Side-chain swaps in a nanobody against a bacterial SinR family protein

The target is a bacterial SinR family protein, possibly a single domain of it: MILLISYDLLGHERPSAYEAVKEVIEGSANSWKKPLYSQWFVETTDTVETWSERLKEVMDKGDKLLVIKVQAPYQGWLPKEIWPWLKERV

The starting nanobody, numbered sequentially rather than by an antibody scheme: EVQLVESGGGLVQPGGSLTLSCAASGFTLDILIMAWYRQAPGKKRELVAGVLRDGYPFYMDSVKGRFTISRDNAKNSVYLQMNSLRAEDTAVYYCAAYAKGEYTPGRFYWGQGTLVTVSS

Co-folded model of the target and the binder:
Amino acid sequence: MILLISYDLLGHERPSAYEAVKEVIEGSANSWKKPLYSQWFVETTDTVETWSERLKEVMDKGDKLLVIKVQAPYQGWLPKEIWPWLKERV
Amino acid sequence: EVQLVESGGGLVQPGGSLTLSCAASGFTLDILIMAWYRQAPGKKRELVAGVLRDGYPFYMDSVKGRFTISRDNAKNSVYLQMNSLRAEDTAVYYCAAYAKGEYTPGRFYWGQGTLVTVSS
């Protein structure tokens, strides 16, 4: 299953906070793609609830997090290599 | 005054095992991630494994199934059990902590490193 993870890390010196989130996602996902700067598609067997609690553990007060399951239909304007990867896994 | 002290590095033959330990002291902050990174000569430092406060571990692909990370929150310590070691695991291993306070943003803190050499 594919999840979209989207976040806003407010009031932070961004390298450390973004690095912490990156490390958790890359180490936990079966595979991943980044469609946008603060967004990830993750291939996973873990639930939306599990991912949201996992990421909250490394986030600060005031940060925002959204985790949703990706299903067709979807559409956008992204690097072309993302679309075959997504089609094979959704 | 924050310190991360690694131990357990050394020389080991291919296929061997080592356990790395790291004790954190001087933290008045929540330690959200305890982790091990490694850096081989001429390469960038890379994450090996990390563990969250609740004990959830995460690993880079190249070590999955061979390495096991765990932490003891009462001791502020993290452990890396390394099994089935290979020559490409030779590196300086760094303990790291990502920690924050209620009003202090999260930051990474680093140990000085311990050398692991895998050689015949």

Every structure and outcome here comes from comparing computed models, not from measurement.

The first candidate is L32I/D54S. In the binder, Leu32 of CDR1 rests against the target's Val58, while Asp54 of CDR2 has no lasting partner. With both swaps, binding is expected to increase over the start, and this design becomes the reference, the best so far and the base for further swaps. Ile32 touches target Glu57 as well as Val58, Ser54 hydrogen-bonds to Glu57 through backbone and side chain, and binder Glu102 gains a salt bridge to target Lys61. Replacing an acid with a hydroxyl beside a glutamate plausibly helps, though neither swap is tested alone.

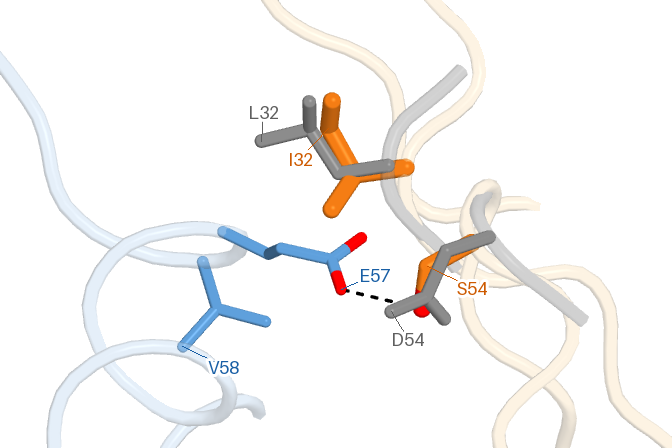
L32I/D54S beside target Glu57 and Val58, with old side chains gray, new ones orange and target residues blue. These views use one predicted model apiece and draw its polar contacts as dashes; some don't hold up in repeat predictions, and the text doesn't count them.

S54R/F58I changes that serine along with binder Phe58, which lies across target Glu23, Val24 and Gly27. The predicted affinity trails that of the reference by a wide margin. Arg54 forms a salt bridge with Glu57 in place of the serine's hydrogen bonds, Ile58 reaches only Gly27, and several neighboring contacts loosen. Lost aromatic coverage of the target helix may contribute, but either swap could be responsible.

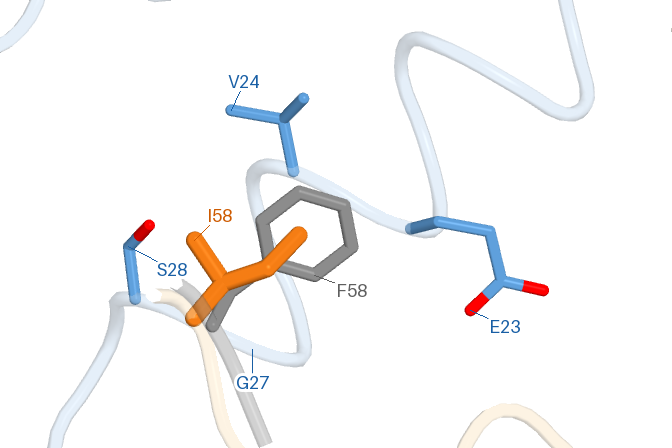
F58I with target Glu23, Val24, Gly27 and Ser28.

I32R replaces the binder isoleucine that touches target Glu57 and Val58. As a variant of the reference, it is predicted to be a stronger binder, and it is carried forward. Arg32 hydrogen-bonds to the backbone of target Glu57 and Met59, and the backbone of binder Arg53 gains a bond to Glu57. A target helix ends here, and such ends expose carbonyl oxygens that probably suit a long, positively charged donor.

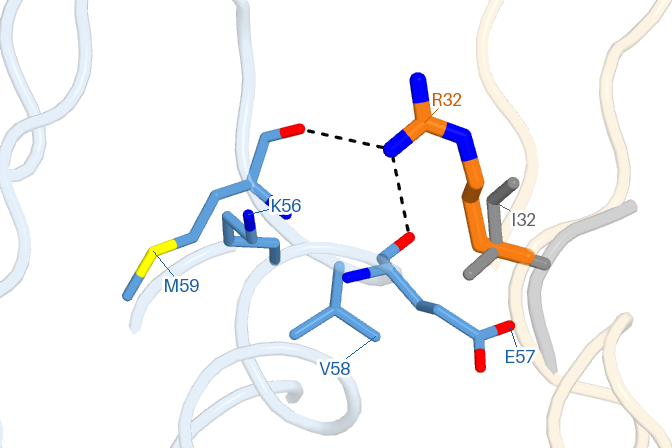
I32R with target Lys56, Glu57, Val58 and Met59.

F58I/F108V exchanges two binder rings for branched side chains: Phe58, over target Glu23, Val24 and Gly27, and Phe108 of CDR3, over target Ser16, Glu19 and Ala20. Honestly, the prediction looks like a large step backward. The model cannot place the binder reliably, so there are no new contacts to read. Both rings lie along the same helix, and shrinking them together may remove too much contact surface.

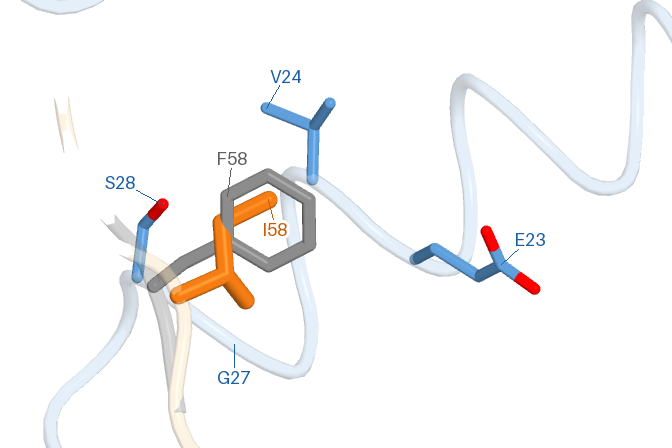
F58I near target Glu23, Val24, Gly27 and Ser28.

F108W enlarges the binder ring that covers target Ser16, Glu19 and Ala20. Once it is made, binding is expected to stay level with the reference, which keeps Phe108. The tryptophan still meets Ser16 and Ala20 and adds a hydrogen bond to the Ser16 backbone, but gives up Glu19. Gain and loss may simply cancel.

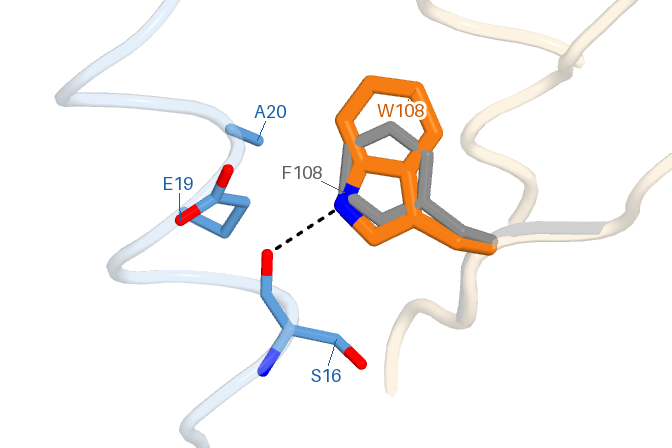
F108W with target Ser16, Glu19 and Ala20.

R32Y/L52I alters binder Arg32, bonded to the backbone of target Glu57 and Met59, and binder Leu52, which leans on target Arg54 and Glu57. The computed affinity falls far short of the reference. No dependable bound arrangement emerges. Losing the arginine's bonds is a reasonable suspect, but the altered branching at position 52 could matter too.

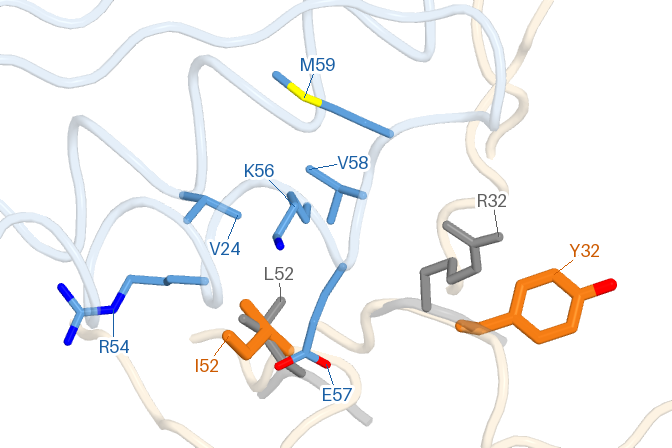
R32Y/L52I laid onto the earlier design's pose, near target Arg54, Glu57, Val58 and Met59.

G106K/R107L changes two CDR3 residues that only graze target Ser16. This variant is modelled as a much weaker binder than the reference. Lys106 hydrogen-bonds to the backbone of target Val58 and forms a salt bridge with target Asp60, as binder Arg32 now also does, while Leu107 stays at the fringe of Ser16. These added contacts do not explain the decline.

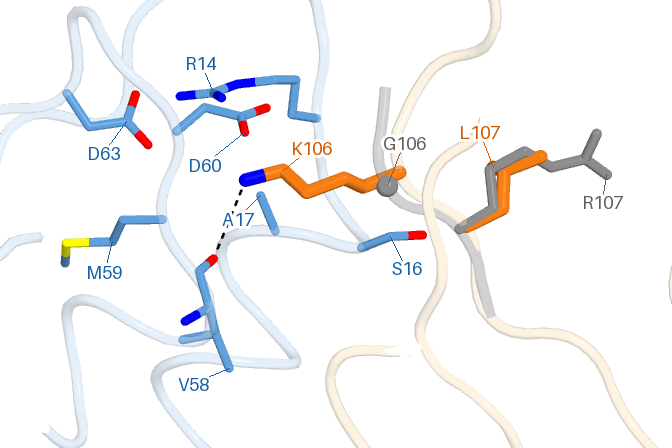
G106K/R107L with target residues including Ser16, Val58 and Asp60.

K100R/F108Y makes conservative swaps at binder Lys100, salt-bridged to target Asp60, and Phe108, against target Ser16, Glu19 and Ala20. Honestly, the pair looks like a wash in the model, and neither is kept. Arg100 preserves the salt bridge, and Tyr108 preserves the ring contacts while adding a hydrogen bond to target Glu23. Binder Arg32 trades its Glu57 backbone bond for a salt bridge to Asp60. Retaining the charge and the ring probably retains what matters.

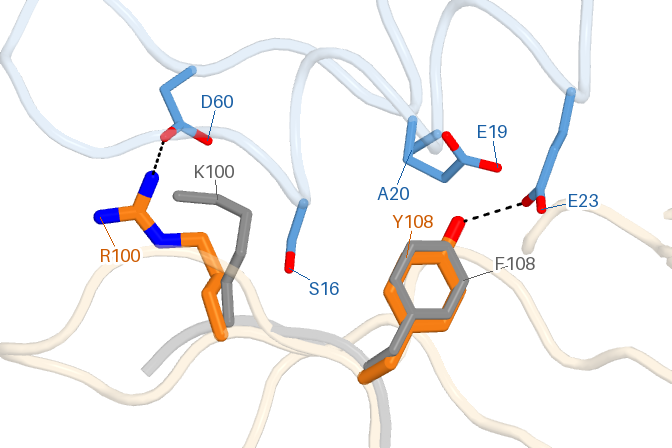
K100R/F108Y with target Ser16, Glu19, Ala20, Glu23 and Asp60.

S54Y puts a large ring in place of the binder serine bonded to target Glu57. With this swap, binding is expected to decrease relative to the reference. Tyr54 finds no stable partner. Binder Arg32 and Arg53 form salt bridges with Glu57, but binder Leu52 loses its contact there and Ile33 leaves target Ala20. The ring seems too bulky to take over the serine's close hydrogen bonding.

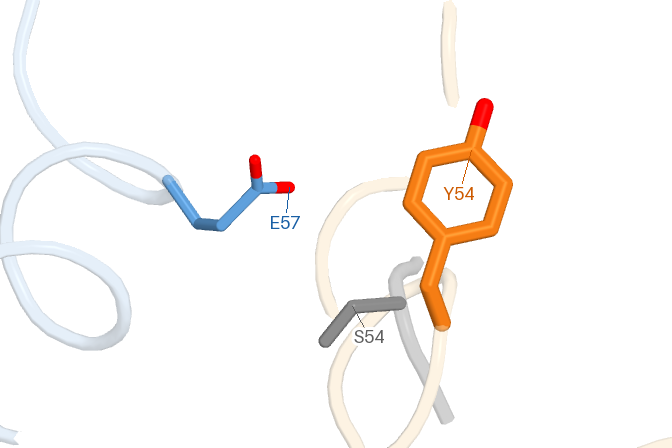
S54Y beside target Glu57.

S54N offers target Glu57 an amide in place of the same serine's hydroxyl. The predicted affinity trails that of the reference. Asn54 only brushes Glu57, and binder Arg53 exchanges its backbone bond to that residue for a salt bridge. Polarity alone appears insufficient, and serine's short reach may be what lets the CDR2 backbone approach.

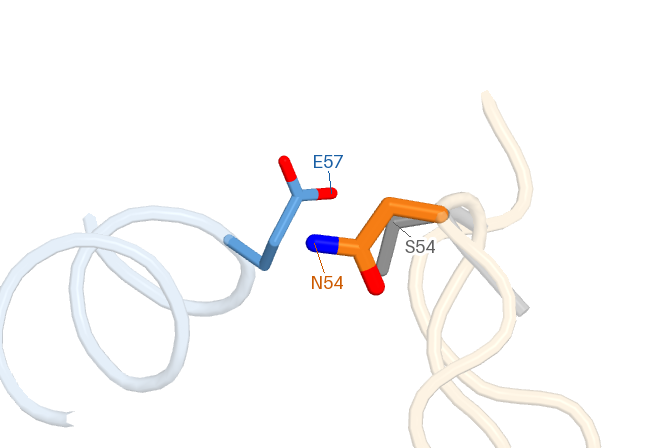
S54N beside target Glu57.

Y98A trims to a methyl group the CDR3 tyrosine that sits against target Ser16, Ala17 and Ala20. As a variant of the reference, it is predicted to bind far more weakly. The model settles on no trustworthy placement. Because this swap stands alone, it suggests that Tyr98 is an anchor, perhaps filling the space over those small target side chains.

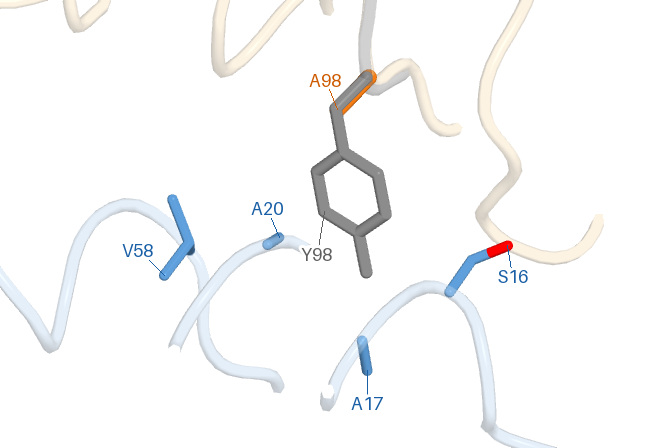
Y98A laid onto the earlier design's pose, with target Ser16, Ala17, Ala20 and Val58.

R32Q/Y98L replaces that same tyrosine, together with the binder arginine bonded to the backbone of target Glu57 and Met59. Honestly, the computed result looks like a major setback. Gln32 holds only the Glu57 bond, and Leu98 scarcely reaches target Ser16 and Ala20. Both positions give something up, so the cost cannot be assigned to either.

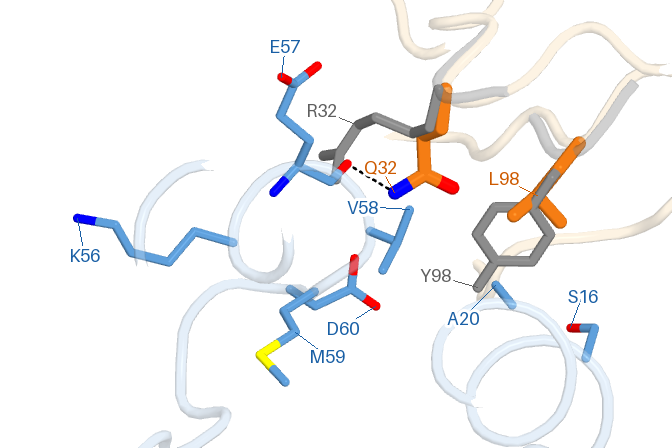
R32Q/Y98L with target residues including Ser16, Ala20, Glu57 and Met59.

G106A adds a methyl group to the CDR3 glycine that skims target Ser16. Once it is added, binding is expected to increase, and this candidate becomes the reference. Ala106 itself still hardly meets the target. Elsewhere, binder Arg32 gains a salt bridge to target Asp60 and drops its Glu57 backbone bond, while binder Tyr98 loses target Ala17. The contacts offer no clear explanation. Alanine may restrict the loop's flexibility in a useful way, though any such benefit is not evident with lysine in G106K/R107L.

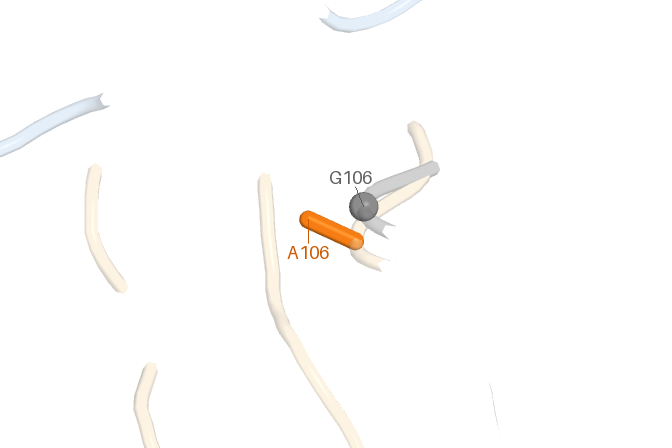
G106A, with no target residue near enough to be drawn.

Y56W changes the CDR2 tyrosine that both rests on and hydrogen-bonds to target Ser28 and Arg54. The modelled affinity about equals that of the reference, so Tyr56 stays. Trp56 lies against target Thr50 and Arg54 without those hydrogen bonds. A broader ring may make up for the missing polar contacts.

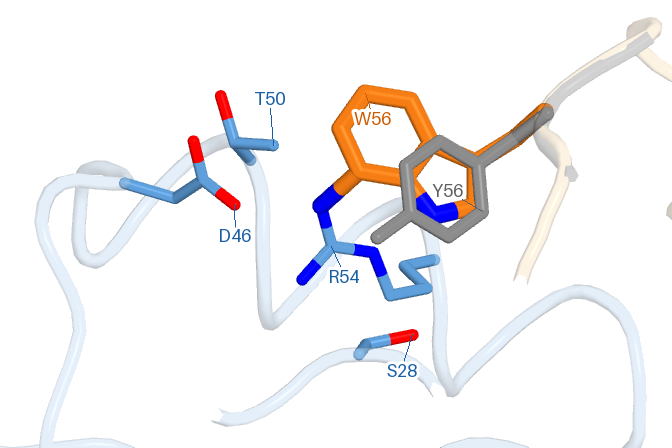
Y56W with target Ser28, Asp46, Thr50 and Arg54.

Y98M substitutes a flexible chain for the binder ring that now covers target Ser16 and Ala20. This variant is predicted to be a far weaker binder than the reference. Met98 touches only Ala20, and binder Phe108 loses its own contact with that alanine. Hydrophobicity alone seems inadequate here, and the tyrosine may also help position the neighboring ring.

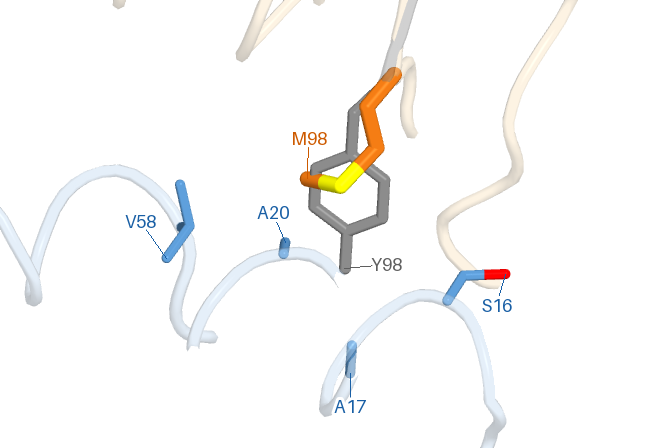
Y98M with target Ser16, Ala17, Ala20 and Val58.

F58T places a small polar residue where the binder's phenylalanine spans target Glu23, Val24 and Gly27. Honestly, it looks like a long step backward in the prediction. Thr58 meets only Gly27, and binder Tyr56 loses its hold on target Ser28. This swap isolates position 58 and supports the idea that a broad side chain is needed to cover the shallow surface around the target glycine.

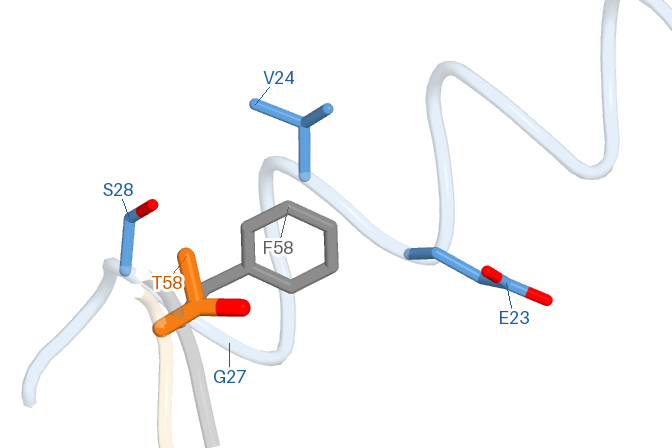
F58T with target Glu23, Val24, Gly27 and Ser28.

F58M/Y59H changes the same phenylalanine and binder Tyr59, whose backbone hydrogen-bonds to that of target Gly27. With both swaps, binding is expected to decrease relative to the reference. Met58 keeps target Val24 and Gly27 but not Glu23, and His59 is left in only faint contact with Gly27. Methionine may replace more of the ring than threonine or isoleucine can, though the second swap clouds the comparison.

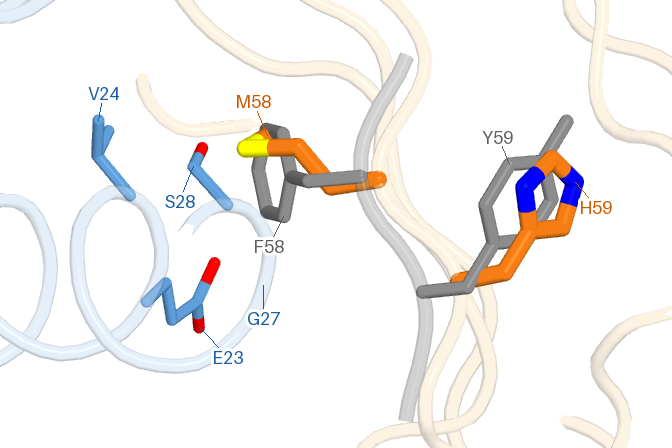
F58M/Y59H with target Glu23, Val24, Gly27 and Ser28.

F108Q puts an amide in place of the binder ring over target Ser16, Glu19 and Ala20. The predicted affinity falls below that of the reference. Gln108 merely grazes Ser16, and binder Ile33 slips off Ala20. Since tryptophan and tyrosine are tolerated here, an aromatic face is probably the useful feature.

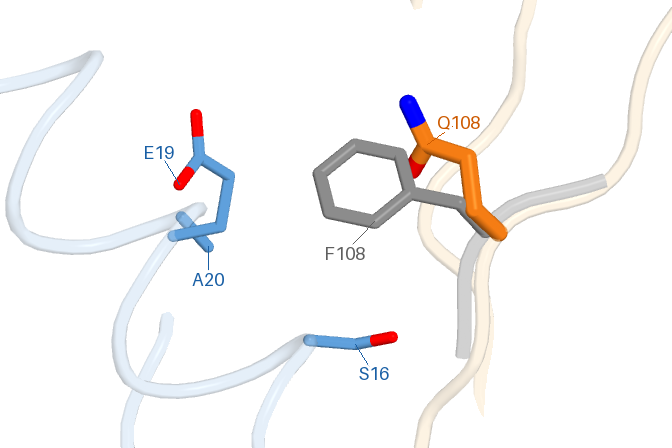
F108Q with target Ser16, Glu19 and Ala20.

The best design overall carries L32R/D54S/G106A relative to the start. It is predicted to bind far better than the starting nanobody, and its interface is modelled with confidence.

Its sequence is: EVQLVESGGGLVQPGGSLTLSCAASGFTLDIRIMAWYRQAPGKKRELVAGVLRSGYPFYMDSVKGRFTISRDNAKNSVYLQMNSLRAEDTAVYYCAAYAKGEYTPARFYWGQGTLVTVSS

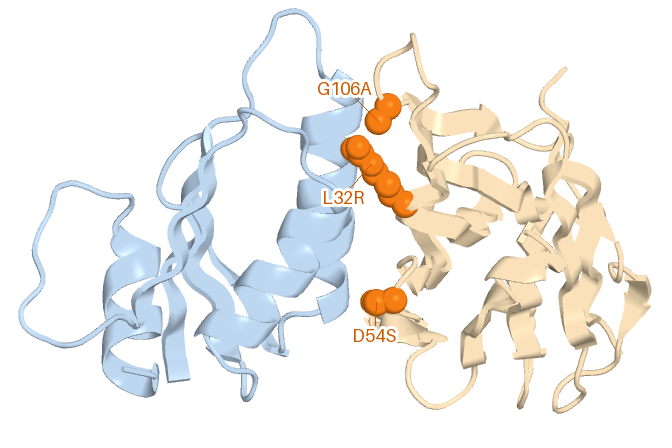
The whole final complex, with the target pale blue, the binder pale orange and the side chains that differ from the start as orange spheres.

The predictions favor a binder that lays aromatic rings along the target helix from Ser16 to Ser28. Binder Tyr98, over target Ser16 and Ala20, and binder Phe58, over target Glu23, Val24 and Gly27, appear the most sensitive to replacement. Binder positions 108 and 56 accept other aromatics without clear gain. Binder Ile33, Tyr37 and Leu47 also meet this helix, but their preferences are untested.

Around the target's acidic Glu57 and Asp60, the predictions favor well-placed donors and positive charge: arginine at binder position 32 and a small serine at 54. In CDR3, they prefer alanine to glycine at 106. They disfavor the non-aromatic replacements tried at 58, 98 and 108, and larger residues at 54. An extra salt bridge or hydrogen bond is not enough reason to keep a swap, since several candidates gain one with no improvement in predicted binding.